Target, an AraC/XylS-type helix-turn-helix domain from Mycobacterium: MRDGNVFTDVIAANPGANHSVKSLAAQASLSTRQLTRLFQAELGTTPARYVEMVCIDAARAALDAGRSVADTARLAGFGSPGTLRRVFIAHLGVSPKTYRDRFRTAAR

Starting binder: SLSRKEKLIIILVFLKKRIYPILKNEKIFESLSKKNEESKELYKKALKIFEEMMNNPYGVSEERLRELINILKKLFN

Predicted complex (target, then binder):
Amino acid sequence: MRDGNVFTDVIAANPGANHSVKSLAAQASLSTRQLTRLFQAELGTTPARYVEMVCIDAARAALDAGRSVADTARLAGFGSPGTLRRVFIAHLGVSPKTYRDRFRTAAR
Amino acid sequence: SLSRKEKLIIILVFLKKRIYPILKNEKIFESLSKKNEESKELYKKALKIFEEMMNNPYGVSEERLRELINILKKLFN
């Protein structure tokens, strides 16, 4: 019983493991629907969308600091520059490169 | 059946694993601190509470976990 604490196991055992909604829900003995309801109640959105918003905000910060698009993808947790580009355009309407270069050259 | 606190821990474990490496990254921290001091202090506090949660998840109060949720909302709304 003392060794069966799911939350201790999740936190301690897998710091770099895949943390998809399905994987986390299974570790906590929750359905995917239950986990999504939890996120909606606490954060007003889905788990995937929330993480995406955080990653986009981090990407904007890295680009504002002059980081390359490749570094930005790595630093903001996108896995690749292509993934960053697609999601960034979907959120902001411009590519990461255009975002970085336009604001730096516009001198606002 | 999960308590309110355990539900918050599940949310924060998910977020920690996806965003803590980003938040702890000094390059991103430097970028955020150049924007304003309020964000810098919230960022430091978020990292501190994440570390408290990871070290002793059942010792951290529900109030402290709610504080982390609120900080994350402010930083990344």

The site was a largely helical, hydrophobic surface. Binder helix 1 lay across target Leu38, Phe39, Pro47, Tyr50 and Val51, helix 2 covered Ala58, Ala61 and Leu75, and helix 4 met Leu43 and Val54. Charged target residues included Glu42, Asp57, Arg60 and Arg67. All structures and effects on binding were computed, not measured. Each mutant was compared with the template, the best design up to that point, and swaps always refer to binder residues.

The first mutant combined Ile19 to Leu with Leu32 to Tyr. Ile19 had rested on target Val54, and Leu32 on Ala61. The pair was predicted to stabilize the complex greatly and became the template. Leu19 reached target Val51 as well as Val54, while Tyr32 packed against Asp57, Ala58 and Ala61 and hydrogen-bonded to Asp57 and the backbone at 57 and 58. Wider packing and new polar anchoring probably both contributed.

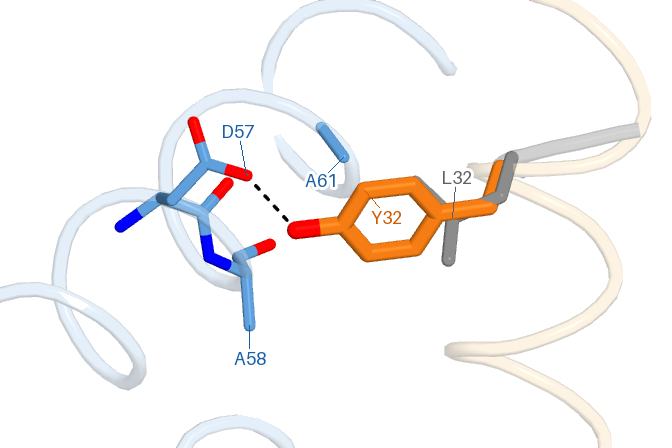
Leu32 to Tyr beside target Asp57, Ala58 and Ala61, with the old side chain gray, the new one orange and target residues blue. The close-ups each come from a single predicted structure, whose polar contacts are dashed; the discussion ignores those that don't recur across predictions.

Val13 to Asn, Ser31 to Thr and Tyr58 to Leu came together. Of the old residues, only Ser31 had a steady partner, target Ala61. The mutant was predicted to be neutral and was set aside. Thr31 added a hydrogen bond to the Ala61 backbone and Leu58 grazed target Ser20, with no apparent net gain.

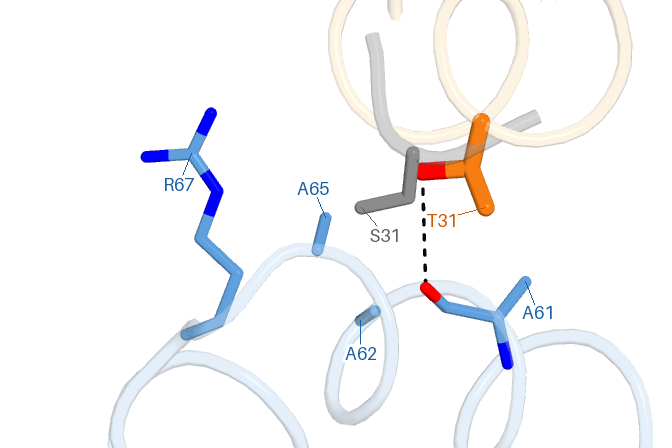
Ser31 to Thr near target Ala61, Ala62, Ala65 and Arg67.

Phe14, which sat against target Leu35, Phe39 and Pro47, was changed to Ile. This was expected to hurt badly. Ile14 touched target Leu24 instead of Pro47, and the binder shifted. A shorter, branched side chain probably could not fill the space the ring had occupied.

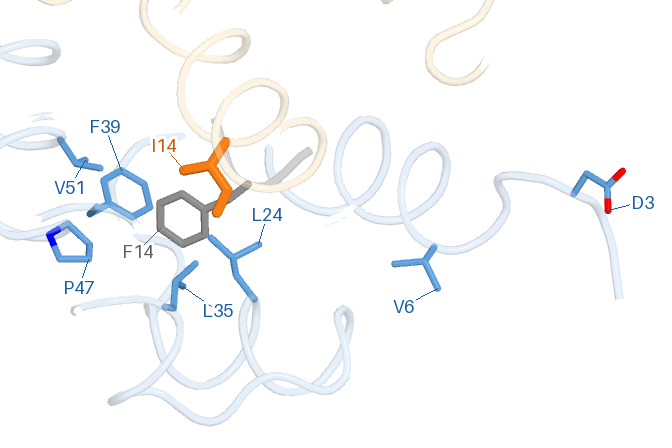
Phe14 to Ile among target residues including Leu24, Leu35, Phe39 and Pro47.

Arg18 to Ile was paired with Asn56 to Asp. Arg18 had leaned on target Val51, while Asn56 had no lasting contact. The mutant was far inferior by the score. Ile18 still touched Val51 and Asp56 remained free, so the contacts did not explain the loss.

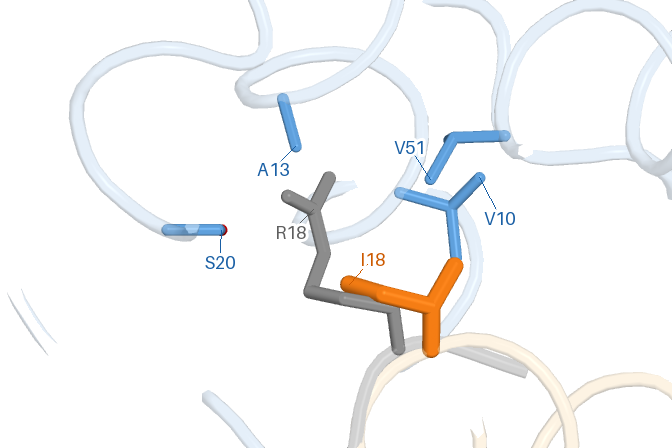
Arg18 to Ile near target Val10, Ala13, Ser20 and Val51, with the old binder laid onto the new pose.

The next swaps were Lys27 to Glu and Phe76 to Tyr. Lys27 had touched target Arg67 and Leu75, close to the like charges of Arg67 and Arg74, and Phe76 had covered Val54 and Asp57. Together they were predicted to be strongly deleterious. Glu27 formed a salt bridge with Arg67 and Tyr76 added Tyr50, but the pose moved and position 27 left Leu75. Lost packing may have outweighed the better charge match, though neither swap was tested alone.

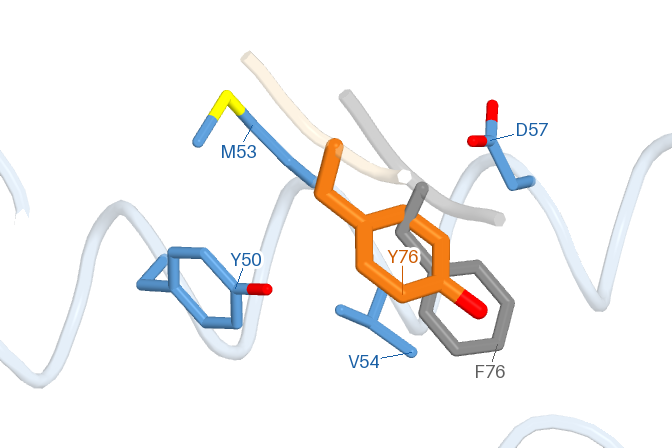
Phe76 to Tyr beside target Tyr50, Met53, Val54 and Asp57.

Tyr32 to Phe came with Asn55 to Lys. Tyr32 had been hydrogen-bonded at target Asp57 and Ala58, whereas Asn55 had no steady partner. A large destabilization of the complex was predicted. Phe32 retained only its packing on Ala61, and Lys55 engaged nothing, making the missing hydroxyl the likelier cause.

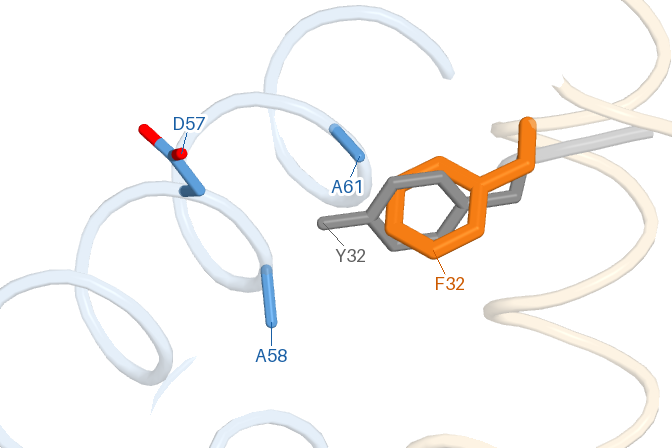
Tyr32 to Phe beside target Asp57, Ala58 and Ala61.

Glu6, which held no steady contact with the target, became Lys. The prediction was neutral, and the template stayed. Lys6 found no partner either, which probably explained why reversing the charge mattered so little.

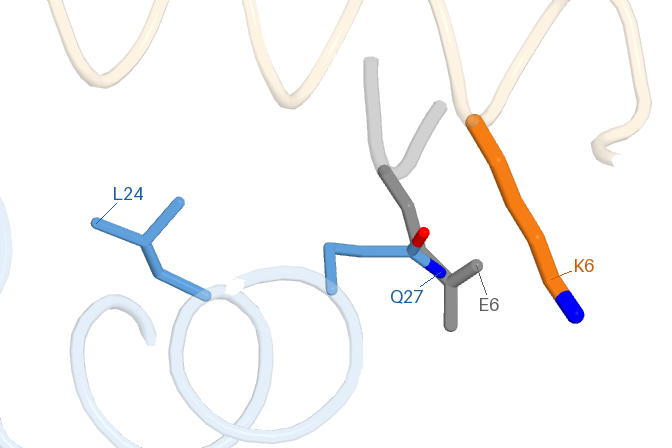
Glu6 to Lys near target Leu24 and Gln27.

Lys35, only just in reach of target Asp57, was swapped for Arg. This was expected to help, and the mutant became the template. Arg35 made a salt bridge with Asp57 despite lying near target Arg60. Its longer reach and broad guanidinium group probably suited the carboxylate better.

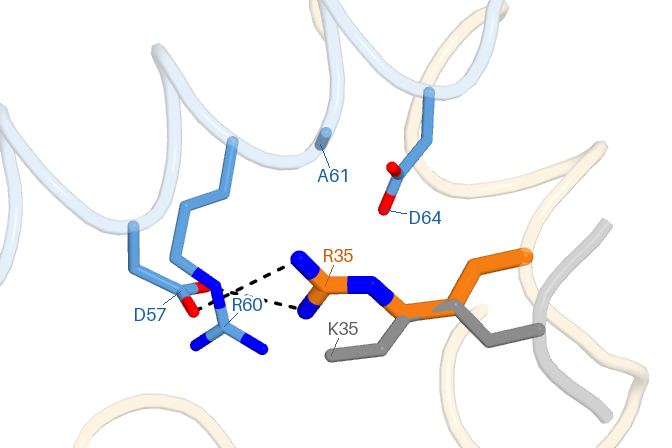
Lys35 to Arg near target Asp57, Arg60, Ala61 and Asp64.

Arg18 to Thr and Leu19 to His altered neighbors that both touched target Val51, with Leu19 also on Val54. The result was much inferior by the score. Thr18 met target Tyr50, Val51 and Val54, and His19 hydrogen-bonded to Tyr50, but the binder shifted, pulling its Phe14 off Leu35 and its Leu15 off Phe39. The new contacts seemed a poor trade for that hydrophobic seating.

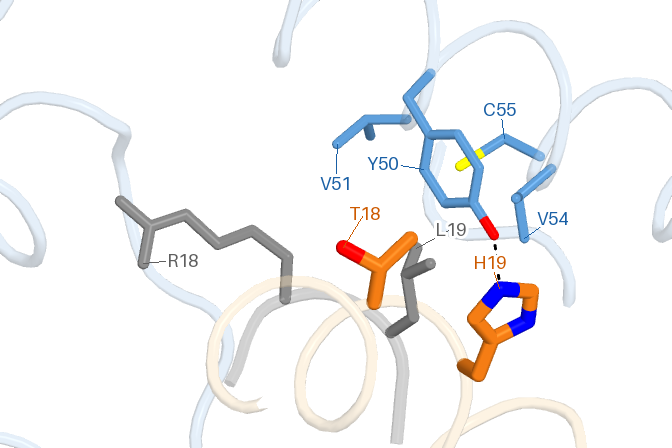
Arg18 to Thr and Leu19 to His near target Tyr50, Val51, Val54 and Cys55.

Asn56 to Asp returned, now with Asn77 to Gln. Asn56 had no regular partner, and Asn77 brushed target Tyr50 and Met53. This mutant was expected neither to help nor to hurt and was not kept. Gln77 settled more fully on the same residues, and Asp56 stayed free. Tolerance of Asp56 here suggested that Ile18 had caused the earlier loss.

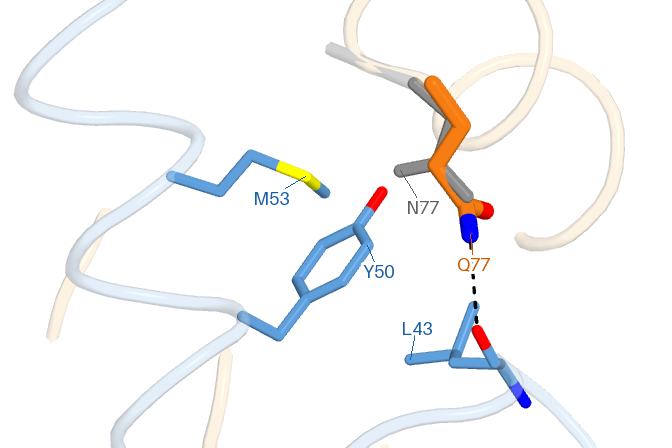
Asn77 to Gln near target Leu43, Tyr50 and Met53.

Leu75, in marginal contact with target Asp57, was changed to Asp. The swap was predicted to destabilize the complex severely. Asp75 had no steady partner, and binder Lys73 lost its hydrogen bond to the backbone of target Glu42. Repulsion from Asp57 or poorer packing within the binder might have unsettled helix 4.

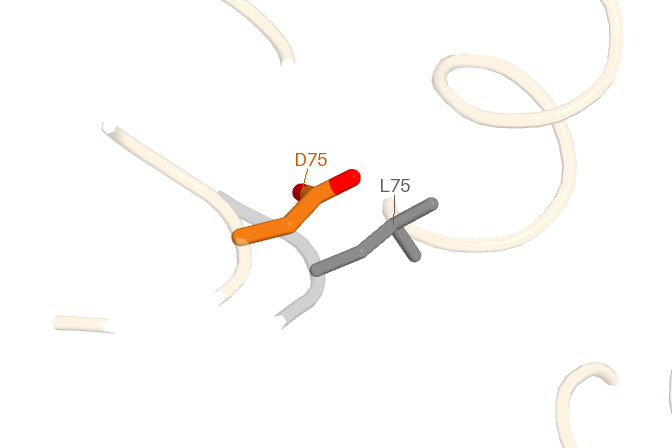
Leu75 to Asp, with no target residue close enough to be drawn.

Leu15 to Glu was combined with Arg18 to Phe. Leu15 had lain against target Phe39 and Tyr50, and Arg18 against Val51. The pair was expected to hurt considerably. Glu15 hydrogen-bonded to Tyr50 but gave up Phe39, Phe18 stayed on Val51, and binder Leu19, Ile22 and Ile28 each lost packing. A carboxylate amid aromatic rings was a plausible cause, but Phe18 could have shared the blame.

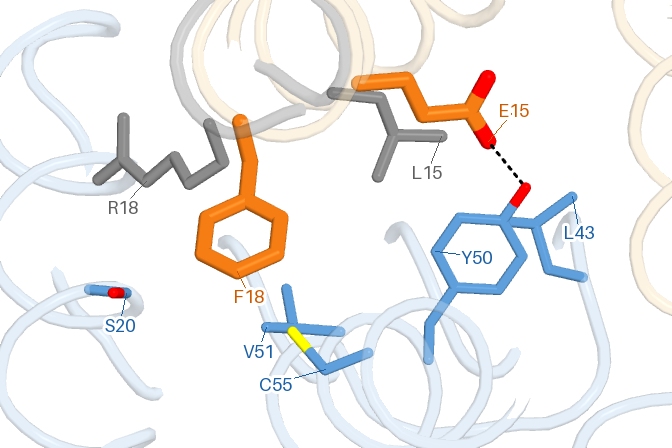
Leu15 to Glu and Arg18 to Phe near target Leu43, Tyr50 and Val51, with the old binder laid onto the new pose.

Leu8, which rested against target Glu42, was shortened to Val. By the score it was about level with the template, which was retained. Val8 hardly reached Glu42 and the pose shifted, suggesting that this contact carried little weight.

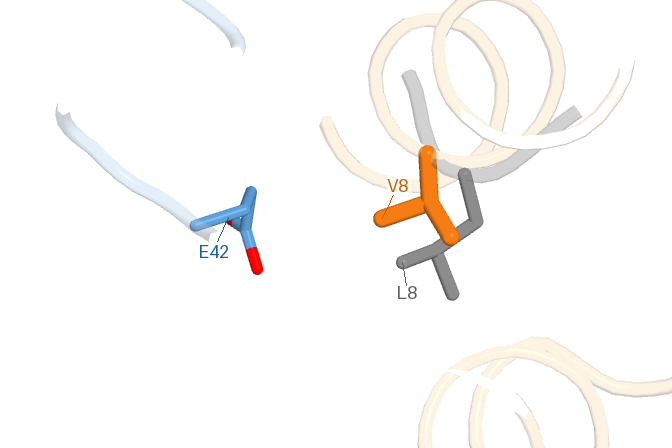
Leu8 to Val beside target Glu42.

Lys17 had no persistent target contact and was replaced by His. The swap was predicted to be neutral and was dropped. His17 was likewise unengaged, and binder Ile69 slipped off target Leu43 at no evident cost.

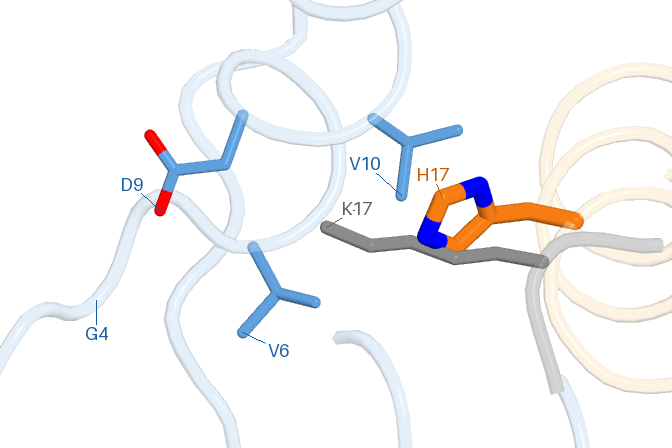
Lys17 to His near target Gly4, Val6, Asp9 and Val10.

Another mutant carried Lys27 to Arg, Ser31 to Ala and Leu72 to Phe. Lys27 had packed against target Arg67 and Leu75, Ser31 had touched Ala61 and hydrogen-bonded to Arg67, and Leu72 had a backbone hydrogen bond to Tyr50. The combination was predicted to be beneficial and became the template. Arg27 kept the same neighbors, Ala31 kept only Ala61, and Phe72 packed onto Tyr50 and Val54. Those hydrogen bonds disappeared, as did a salt bridge from binder Glu30 to Arg67. Added hydrophobic packing may have more than compensated, though no single swap could be credited.

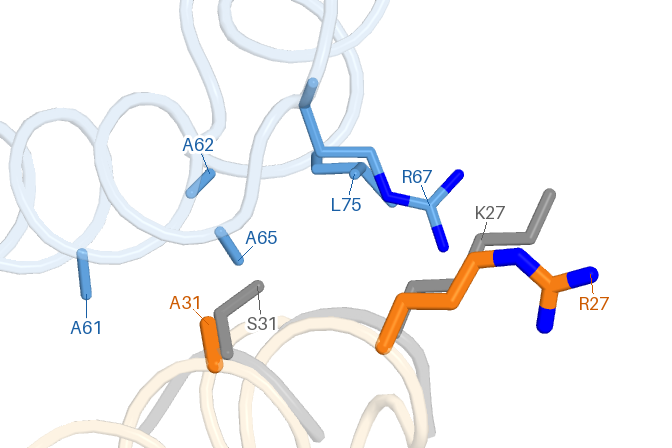
Lys27 to Arg and Ser31 to Ala near target Ala61, Ala62, Ala65, Arg67 and Leu75.

Leu2, on a loop that skimmed target Leu30, became Ser. No real change in binding was predicted, so the template stood. Ser2 lost the contact, which had presumably been too light to matter.

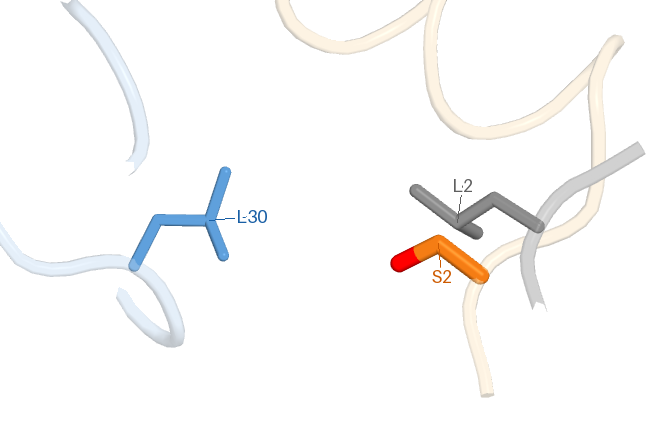
Leu2 to Ser near target Leu30.

Leu19, seated on target Val51 and Val54, was changed to Glu. This was predicted to be highly deleterious. The binder could no longer be placed with confidence, so new contacts could not be read. Burying a charge against valines was the likely problem.

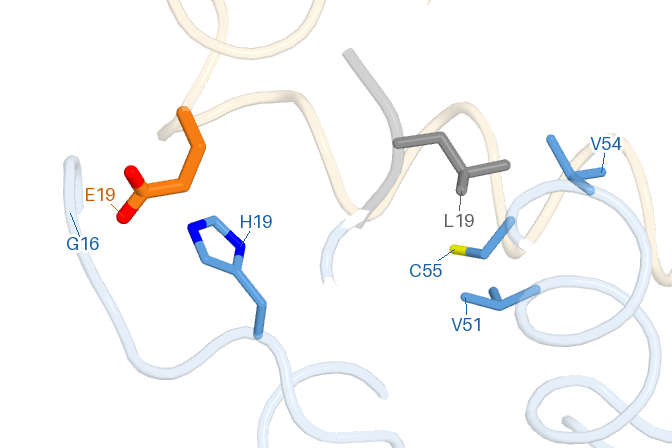
Leu19 to Glu near target Val51, Val54 and Cys55, with the mutant laid onto the earlier design's pose.

Lys17 to Asn, Arg18 to His and Ile69 to Leu were made at once. Lys17 had grazed target Asn14, Arg18 had touched Val51, and Ile69 had met Glu42 and Leu43. The mutant was comparable by the score and was not adopted. Asn17 made only glancing contacts and Leu69 kept the same partners. His18 held Val51 and hydrogen-bonded to the backbone of target His19, which may explain why it was tolerated where other replacements for Arg18 had accompanied losses.

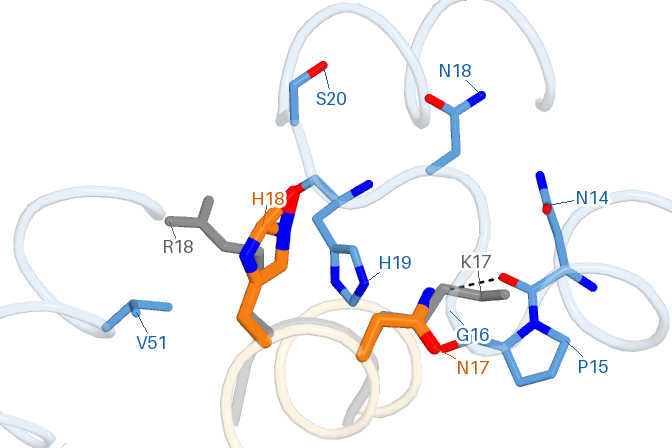
Lys17 to Asn and Arg18 to His near target Asn14, Pro15, Gly16, His19 and Val51.

Phe14 to Leu was joined by Arg35 to Leu. Phe14 had packed against target Leu35, Phe39 and Pro47, and Arg35 had paired with Asp57. The swaps were expected to hurt severely, and no reliable pose emerged. Losing either the ring or the salt bridge could have contributed, and the former would fit the result with Ile14.

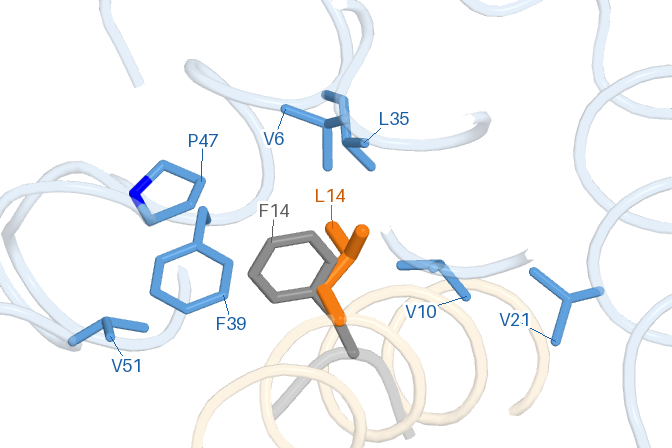
Phe14 to Leu among target residues including Val21, Leu35, Phe39 and Pro47.

The best design overall carried Leu19, Arg27, Ala31, Tyr32, Arg35 and Phe72. It was far superior to the start by the score, with a confidently predicted interface.

Final binder: SLSRKEKLIIILVFLKKRLYPILKNERIFEAYSKRNEESKELYKKALKIFEEMMNNPYGVSEERLRELINIFKKLFN

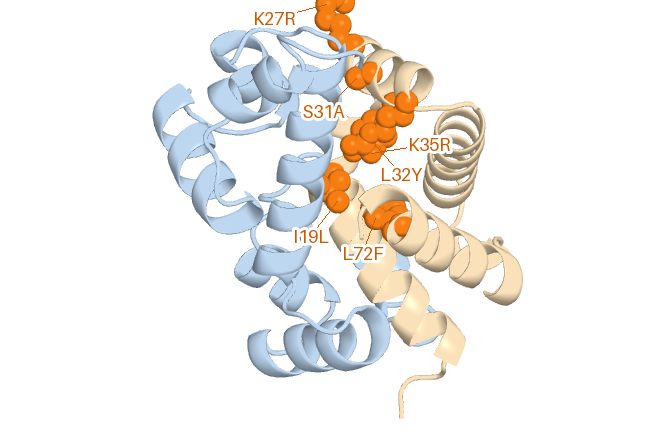
The final complex, with the target pale blue, the binder pale orange and side chains that differ from the start as orange spheres.

The predictions favored a hydrophobic center with polar anchoring at target Asp57. On binder helix 1, that meant Phe14 against target Leu35, Phe39 and Pro47, Leu15 against Phe39 and Tyr50, and Leu19 against Val51 and Val54, with Arg, or possibly His, at 18. On helix 2, they favored the hydroxyl-bearing ring of Tyr32 and the positive charge of Arg35 at Asp57, alongside Arg27 over target Leu75 and a small residue at 31 facing Ala61. On helix 4, the preferred design laid Phe72 and Phe76 over target Val54 and kept Leu75. Binder positions 2, 6, 8 and 17 appeared tolerant.

The changes to avoid were smaller aliphatic residues at binder position 14, acids at 19 or 75 and probably 15, and probably loss of the Tyr32 hydroxyl. A new hydrogen bond or salt bridge was not enough to improve predicted binding in mutants that also gave up hydrophobic packing.